The surface our binder covers is a stretch of beta strands and adjoining loops on the IPT/TIG domain of Spt23, from Saccharomyces cerevisiae. The binder is an antibody Fv, with a heavy chain (HC) and a light chain (LC). The structures and binding effects are all computed estimates, which experiments would have to confirm.

Target: PSIQRVIPAQGSINGGIEVTLLGSKFKQGLIIKFGENIALSSQCWNESTMVTYLPPSSKPGPVLVTIVDPSETSMRNN

Starting binder: VH: QVQLQESGPGLVKPSETLSLTCTVSGSSDNVVYYHWVRQPPGKGLEGLGVIGLLGGQYYNSALMSRVTISKDNSKSQVSLKMSSLTAADTAVYYCARRDLIENTVVWGQGTTVTVSS VL: DIQMTQSPSSLSASLGDRVTISCSASQGIGDDLNWYQQKPDGTVKLLIYYTDNLASGVPSRFSGSGSGTDYTLTISSLQPEDIATYYCQQTITYSTTFGGGTKLEIK

The predicted pose of the binder on its target:
């Protein structure tokens, strides 16, 4: 799986906003991380679209958005 | 073909609550955001707020104490409520639909609201 | 909130002219910028999304460019139907914000 776009691309460190991920090879059960923080609830719409909630962060600044498949290792830098 | 139509009262009194409805037709199951935007006479576009697919809401910080946006998926409607109206709230009010999958933004034709005693 | 500043606020140009409209953001917004056209009757249409992608049905004389904080809408050869007010909008945040608008008139 890979991420091509994050919408919106900027959010509050307080989290809790809706975020849409566009990409490929998505499936239900993938874990989404914003930096080291695991997304609050995730919904896989289809293989190209996931919708989730941004988790809170203790530090401001850009973070990597990565996908973890619990059955194997997968990584995507944003 | 997606179409949006705003409806509501054209004339309201100061201190009252404005209630507008955006009726959406032709929409498909996509990831979409709905915006309310207004334009006072002779001025530019001012975003009021947004409601997303999952019901998440965000409002213009200057107006957030007076504005509520809601969505009724069963009726294909998006609503705006704005309390404590003044003459400064006189404007054309638009709804807009941003489709994140198709990369489209469709606007309604706008509805004029005049706040006058 | 991210502030968007457009310049000029109004512009008068001749048919066939190359027209350039600028939009500046108070902080970096990546490629998350849209351009809209509002006709005199109030109808609003998307022209450009993600900085430089032409929306469906928009003539190829329109183009967009920019990065970071500075963005440009260009009309390569002005036509009579291009009389309108043009707005930029940042979309990097959920709430988005608009520029102040640029009113385009033909001499």

Numbering runs sequentially along each chain, and residues without HC or LC are the target's. At the outset, the HC loops cover Ile7, Glu18, Thr20 and Trp45, while the LC meets Arg5, Ala9 and Gln10.

## Mutant 1

Our first mutant carries HC p.Leu53Pro, HC p.Gly56Glu and LC p.Asp31Ala, and is predicted to bind far worse than the start. No reliable pose emerges. Plausibly, proline cannot donate HC Leu53's backbone hydrogen bond to Glu18, the new glutamate repels Glu18, and alanine forfeits the salt bridge to Arg5.

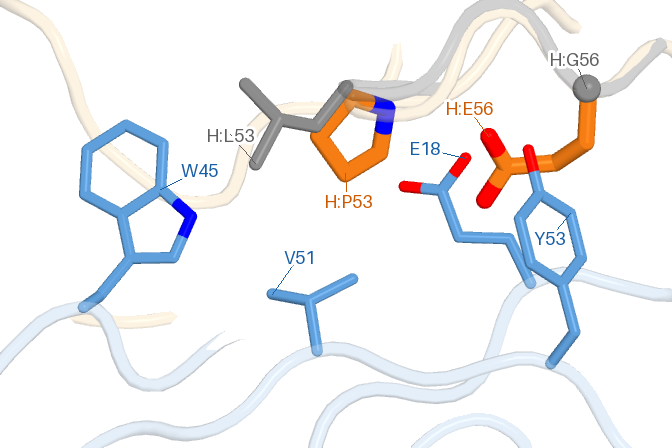
HC p.Leu53Pro and p.Gly56Glu, overlaid on the earlier pose near Glu18 and Trp45, with old side chains gray, new ones orange and target residues blue. Each close-up shows one of several predicted models, with close polar atoms joined by dashes; a bond that most other predictions lack is treated as absent in the text.

## Mutant 2

With LC p.Thr96Ile, predicted affinity improves, giving a new running best. Neither side chain steadily touches the target. However, HC Tyr58 gains a hydrogen bond to Glu18's backbone and LC Tyr94 packs against Ile17, so this CDR-L3 replacement may act by settling its neighbours.

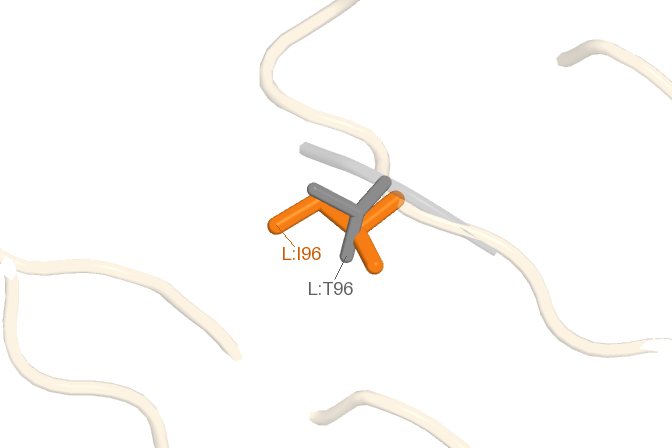
LC p.Thr96Ile, with no target residue close enough to draw.

## Mutant 3

Introducing HC p.Val31Ile, p.Tyr33Leu and p.Tyr58Leu sharply lowers predicted binding. HC Ile31 adds contact with Thr20, but leucine cannot reproduce HC Tyr33's hydrogen bonds to Ile7 and Thr20, or HC Tyr58's to Glu18. Those losses probably outweigh the extra packing.

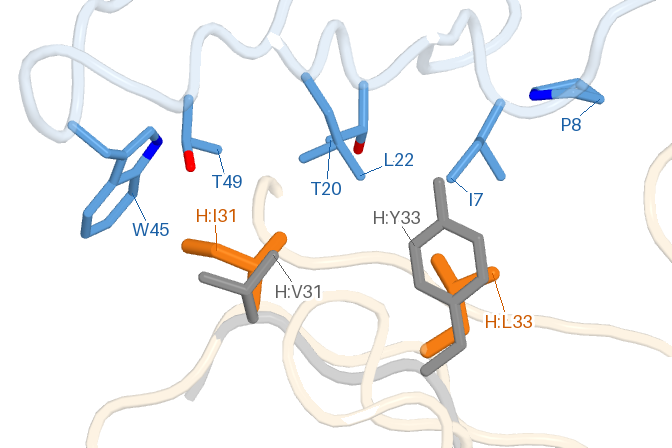
HC p.Val31Ile and p.Tyr33Leu near Ile7, Thr20 and Trp45.

## Mutant 4

Next comes HC p.Gly52Thr, which is predicted to outperform the running best and is kept. In CDR-H2, glycine only grazes Glu18, whereas threonine hydrogen-bonds to it. A small side chain may usefully fill this gap, although HC Val31 loses contact with Trp45.

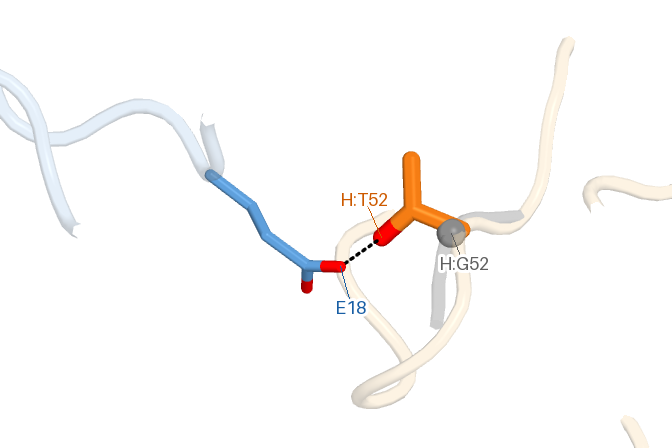
HC p.Gly52Thr beside Glu18.

## Mutant 5

For HC p.Leu53Arg, HC p.Tyr58Ser and LC p.Tyr50Arg, computed affinity falls steeply. Without a trustworthy pose, we can only infer why. The original residues pack against Trp45, Ile17 and Arg5 respectively; serine offers little packing, and arginine facing Arg5 invites repulsion.

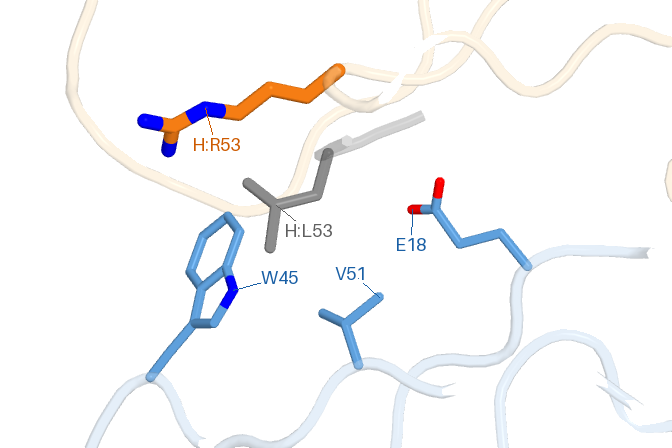
HC p.Leu53Arg near Glu18, Trp45 and Val51.

## Mutant 6

Introducing HC p.Tyr58Arg, LC p.Asp32Glu and LC p.Ile92Leu is expected to weaken binding greatly. LC Asp32 has come to sit only loosely against Arg5; the longer glutamate forms a salt bridge, but LC Asp31 loses its own. LC Leu92 preserves the contacts with Ala9 and Gln10, while HC Arg58 abandons Ile17 and Glu18, a likely cost.

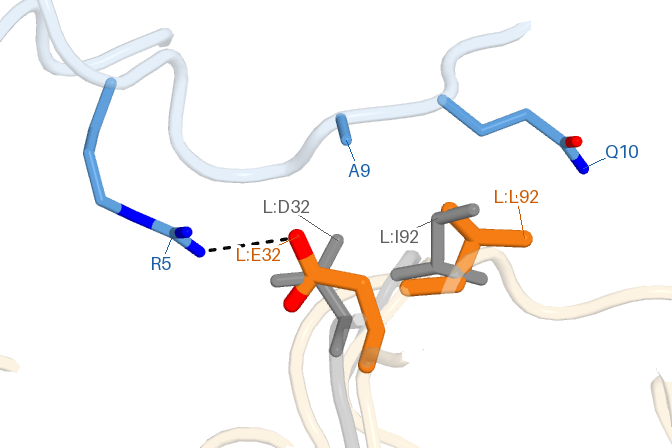
LC p.Ile92Leu and p.Asp32Glu near Arg5, Ala9 and Gln10.

## Mutant 7

The binder carrying HC p.Tyr33Arg, LC p.Ile92Leu and LC p.Tyr94Met is predicted to fall far short of the running best. HC Arg33 holds Ile7 and reaches Glu18's backbone, but gives up Thr20. LC Leu92 again keeps its contacts, whereas LC Met94 retains Pro8 and loses Ile17 and Glu18. The tyrosines' combination of ring and hydroxyl seems hard to replace.

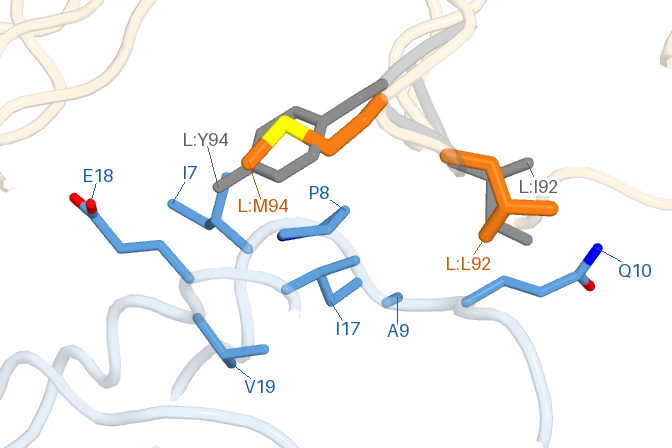
LC p.Ile92Leu and p.Tyr94Met along Pro8, Gln10, Ile17 and Glu18.

## Mutant 8

With HC p.Val31Ile, HC p.Leu53Glu and LC p.Asp32Glu, modelled affinity is greatly diminished. HC Ile31 adds packing against Trp45, and LC Glu32 pairs with Arg5. Yet HC positions 53, 54 and 56 all lose their backbone hydrogen bonds to Glu18, perhaps because the nearby new carboxylate repels it.

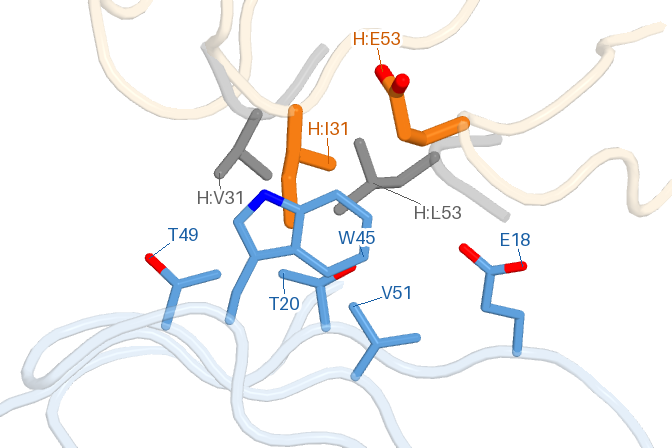
HC p.Val31Ile and p.Leu53Glu near Glu18, Trp45 and Thr49.

## Mutant 9

Introducing HC p.Asn30Ile leaves predicted binding about the same, so it is not kept. Isoleucine brings this previously unengaged CDR-H1 position against Trp45, but HC Gly56 loses its hydrogen bond to Glu18. The effects may cancel.

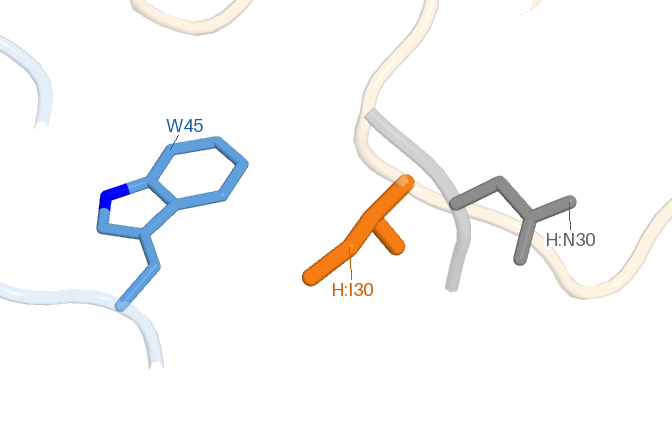
HC p.Asn30Ile beside Trp45.

## Mutant 10

Now take HC p.Gly55Met, HC p.Leu100Val and LC p.Tyr50Asn, predicted to bind far worse than the running best. The pose is uncertain. Methionine may crowd CDR-H2 near Glu18, valine may be too short for Ile7 and Thr20, and asparagine removes the ring lying against Arg5.

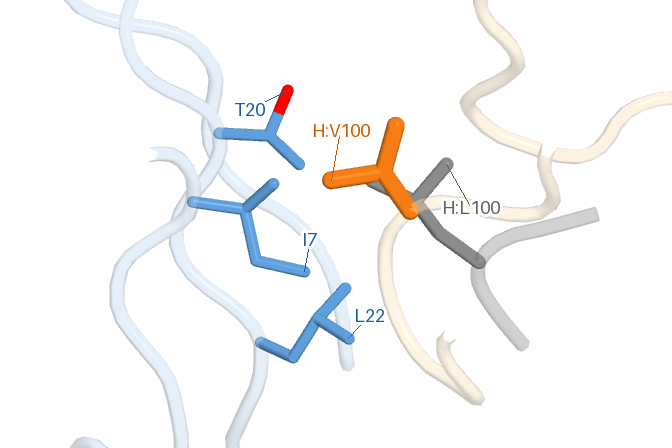
HC p.Leu100Val, overlaid on the earlier pose near Ile7, Thr20 and Leu22.

## Mutant 11

For HC p.Gly56Ser, p.Ile101Leu and p.Glu102Lys, computed affinity rises, and all three go forward. Where glycine bonds to Glu18 through its backbone, serine uses its hydroxyl and also packs there. In CDR-H3, HC position 101 still only brushes the target and 102 stays unengaged, while HC Leu100 gains Leu22. Serine is a tempting explanation, but the contributions are not separated.

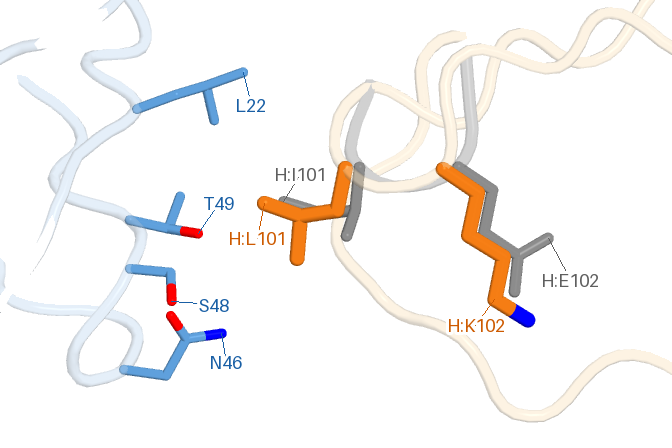
HC p.Ile101Leu and p.Glu102Lys near Leu22, Asn46, Ser48 and Thr49.

## Mutant 12

Introducing LC p.Asp32Asn leaves expected binding essentially intact, and the running best stands. Both residues merely skim Arg5 and Ala9, suggesting that this CDR-L1 charge contributes little.

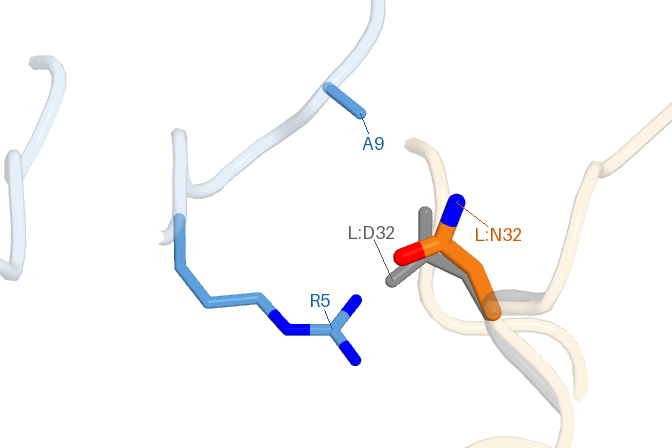
LC p.Asp32Asn near Arg5 and Ala9.

## Mutant 13

The binder with LC p.Asp52Ser is predicted to match the running best, and is set aside. Neither residue makes lasting contact from this CDR-L2 position, which fits the outcome.

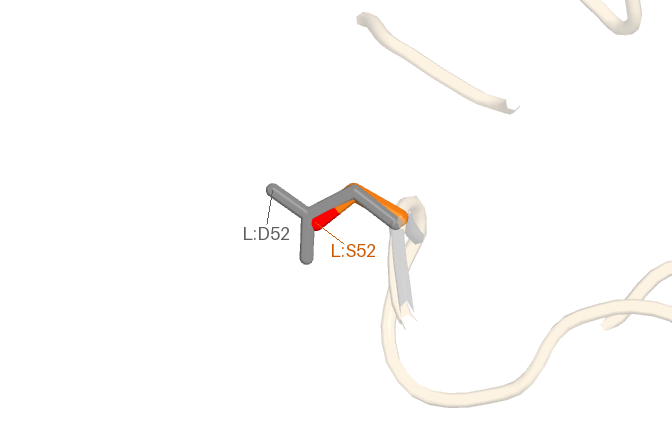
LC p.Asp52Ser, with no target residue within drawing range.

## Mutant 14

With HC p.Thr52His, p.Asp99Asn and p.Asn103Asp, predicted affinity drops heavily. Histidine packs against Glu18 without threonine's hydrogen bond, and its bulk may disturb LC Tyr94, which loses Pro8 and its bond to Glu18. HC position 99 stays unengaged. HC Asp103 gains a salt bridge to Arg5, but LC Asp31's disappears.

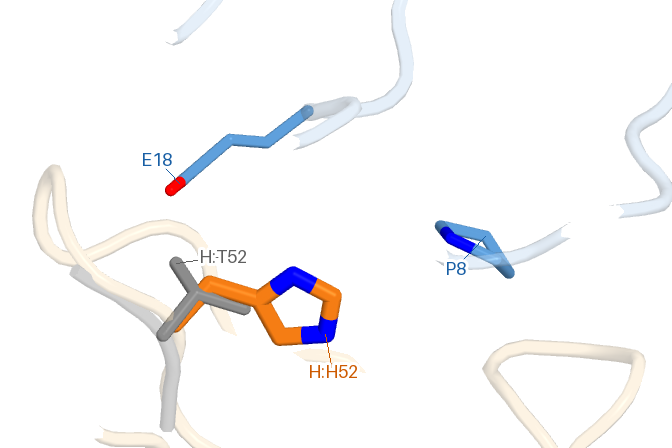
HC p.Thr52His near Pro8 and Glu18.

## Mutant 15

Introducing HC p.Leu100Pro, HC p.Leu101Glu and LC p.Asp31Tyr greatly lowers modelled binding. HC Glu101 turns glancing contacts into hydrogen bonds with Asn46, Ser48 and Thr49. That apparently cannot compensate for proline losing Thr20 and Leu22, and tyrosine losing the salt bridge to Arg5.

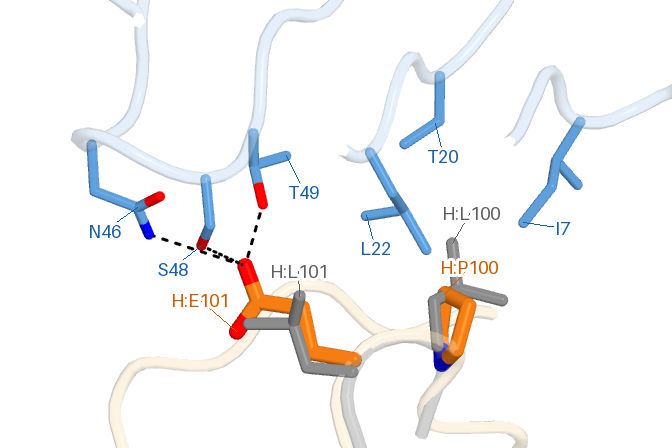
HC p.Leu101Glu and p.Leu100Pro near Ile7, Thr20, Leu22 and Ser48.

## Mutant 16

Here we have HC p.Leu53Ile, predicted to be about level with the running best, which stays. Isoleucine preserves the backbone bond to Glu18 and the packing against Trp45, adding Thr20 and Val51. Either hydrophobic shape seems to serve.

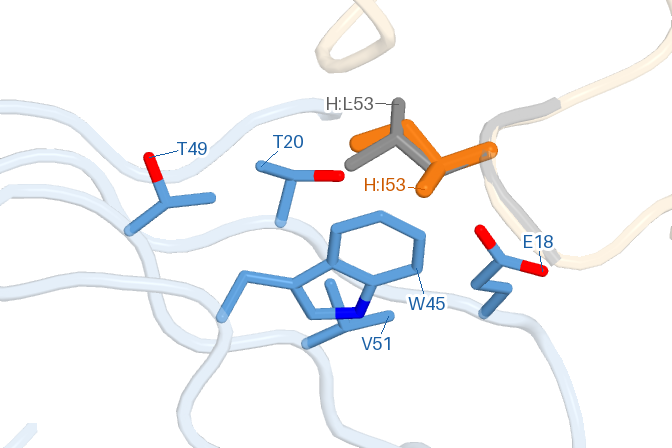
HC p.Leu53Ile among Glu18, Thr20, Trp45 and Val51.

## Mutant 17

For HC p.Thr52Val, HC p.Asp99Asn and LC p.Asp32Asn, predicted affinity improves, and this becomes the running best. Valine keeps threonine's shape and packing against Glu18 without its hydrogen bond, so fit may matter more than the hydroxyl. HC Leu53 gains Thr20 and Val51, and HC Ser56 adds a backbone bond to Glu18. Neither asparagine engages the target firmly, and the LC replacement was neutral alone, but we cannot assign the gain to one change.

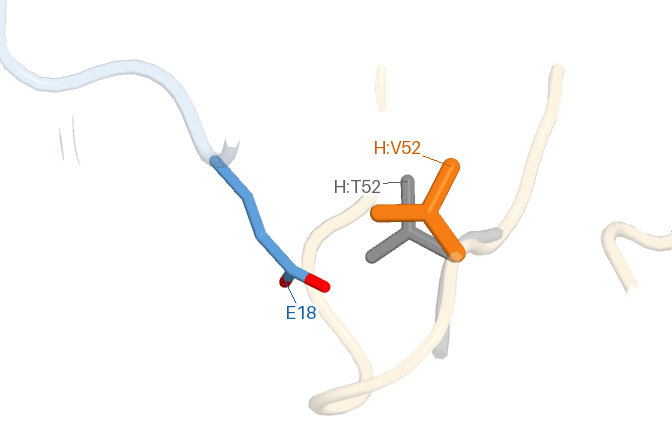
HC p.Thr52Val beside Glu18.

## Mutant 18

Introducing LC p.Tyr50Gln leaves computed binding roughly unchanged, so tyrosine stays. Glutamine also packs against Arg5, suggesting that a ring is not essential. LC Asn32 gains a hydrogen bond to Arg5, while HC Ser56 loses its backbone bond to Glu18.

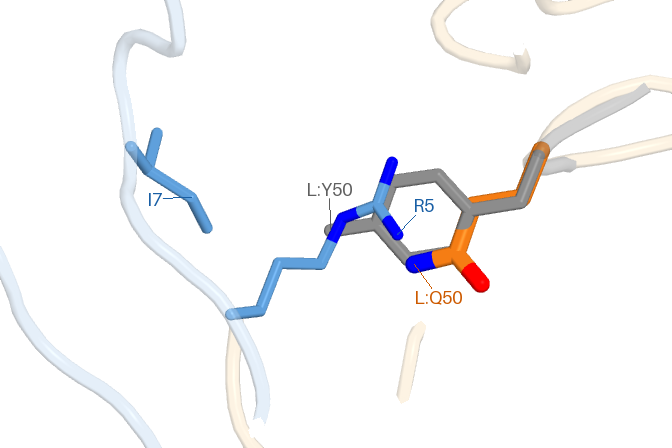
LC p.Tyr50Gln near Arg5 and Ile7.

## What this target wants

The overall best is mutant 17, predicted to bind far better than the start, with a confidently modelled interface. It carries HC p.Gly52Val, p.Gly56Ser, p.Asp99Asn, p.Ile101Leu and p.Glu102Lys, with LC p.Asp32Asn and p.Thr96Ile.

Final binder: VH: QVQLQESGPGLVKPSETLSLTCTVSGSSDNVVYYHWVRQPPGKGLEGLGVIVLLGSQYYNSALMSRVTISKDNSKSQVSLKMSSLTAADTAVYYCARRNLLKNTVVWGQGTTVTVSS VL: DIQMTQSPSSLSASLGDRVTISCSASQGIGDNLNWYQQKPDGTVKLLIYYTDNLASGVPSRFSGSGSGTDYTLTISSLQPEDIATYYCQQTITYSITFGGGTKLEIK

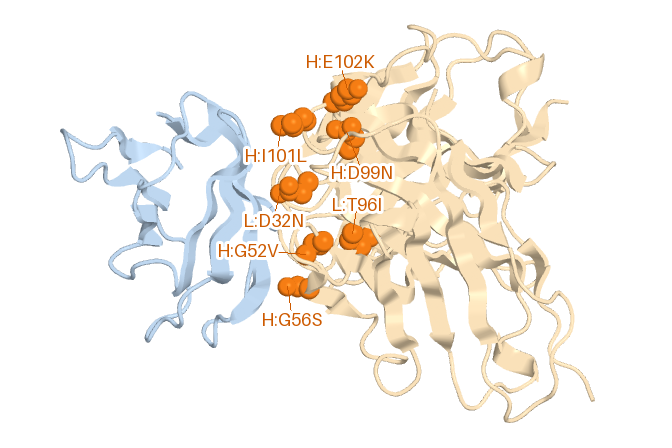
The final complex, with the target pale blue, the binder pale orange and side chains that differ from the start as orange spheres.

The predictions favor a CDR-H2 fitted closely around Glu18: a small branched residue at HC 52, serine at HC 56, and backbone hydrogen bonds from hydrophobic HC 53 and 54, whose side chains cover Trp45 and Val51. They favor keeping tyrosines at HC 33, HC 58 and LC 94 for packing and hydrogen bonding, and leucine at HC 100 across Ile7, Thr20 and Leu22. On the LC, they favor aspartate at 31 facing Arg5, a backbone at 92 paired with Ala9 and Gln10, and isoleucine at 96 in support.

The warnings are less certain, because they come from combined replacements. Avoid proline or charge at HC 53, bulk at HC 52, shortening HC 100, and new salt bridges to Arg5 that come at the expense of LC Asp31's.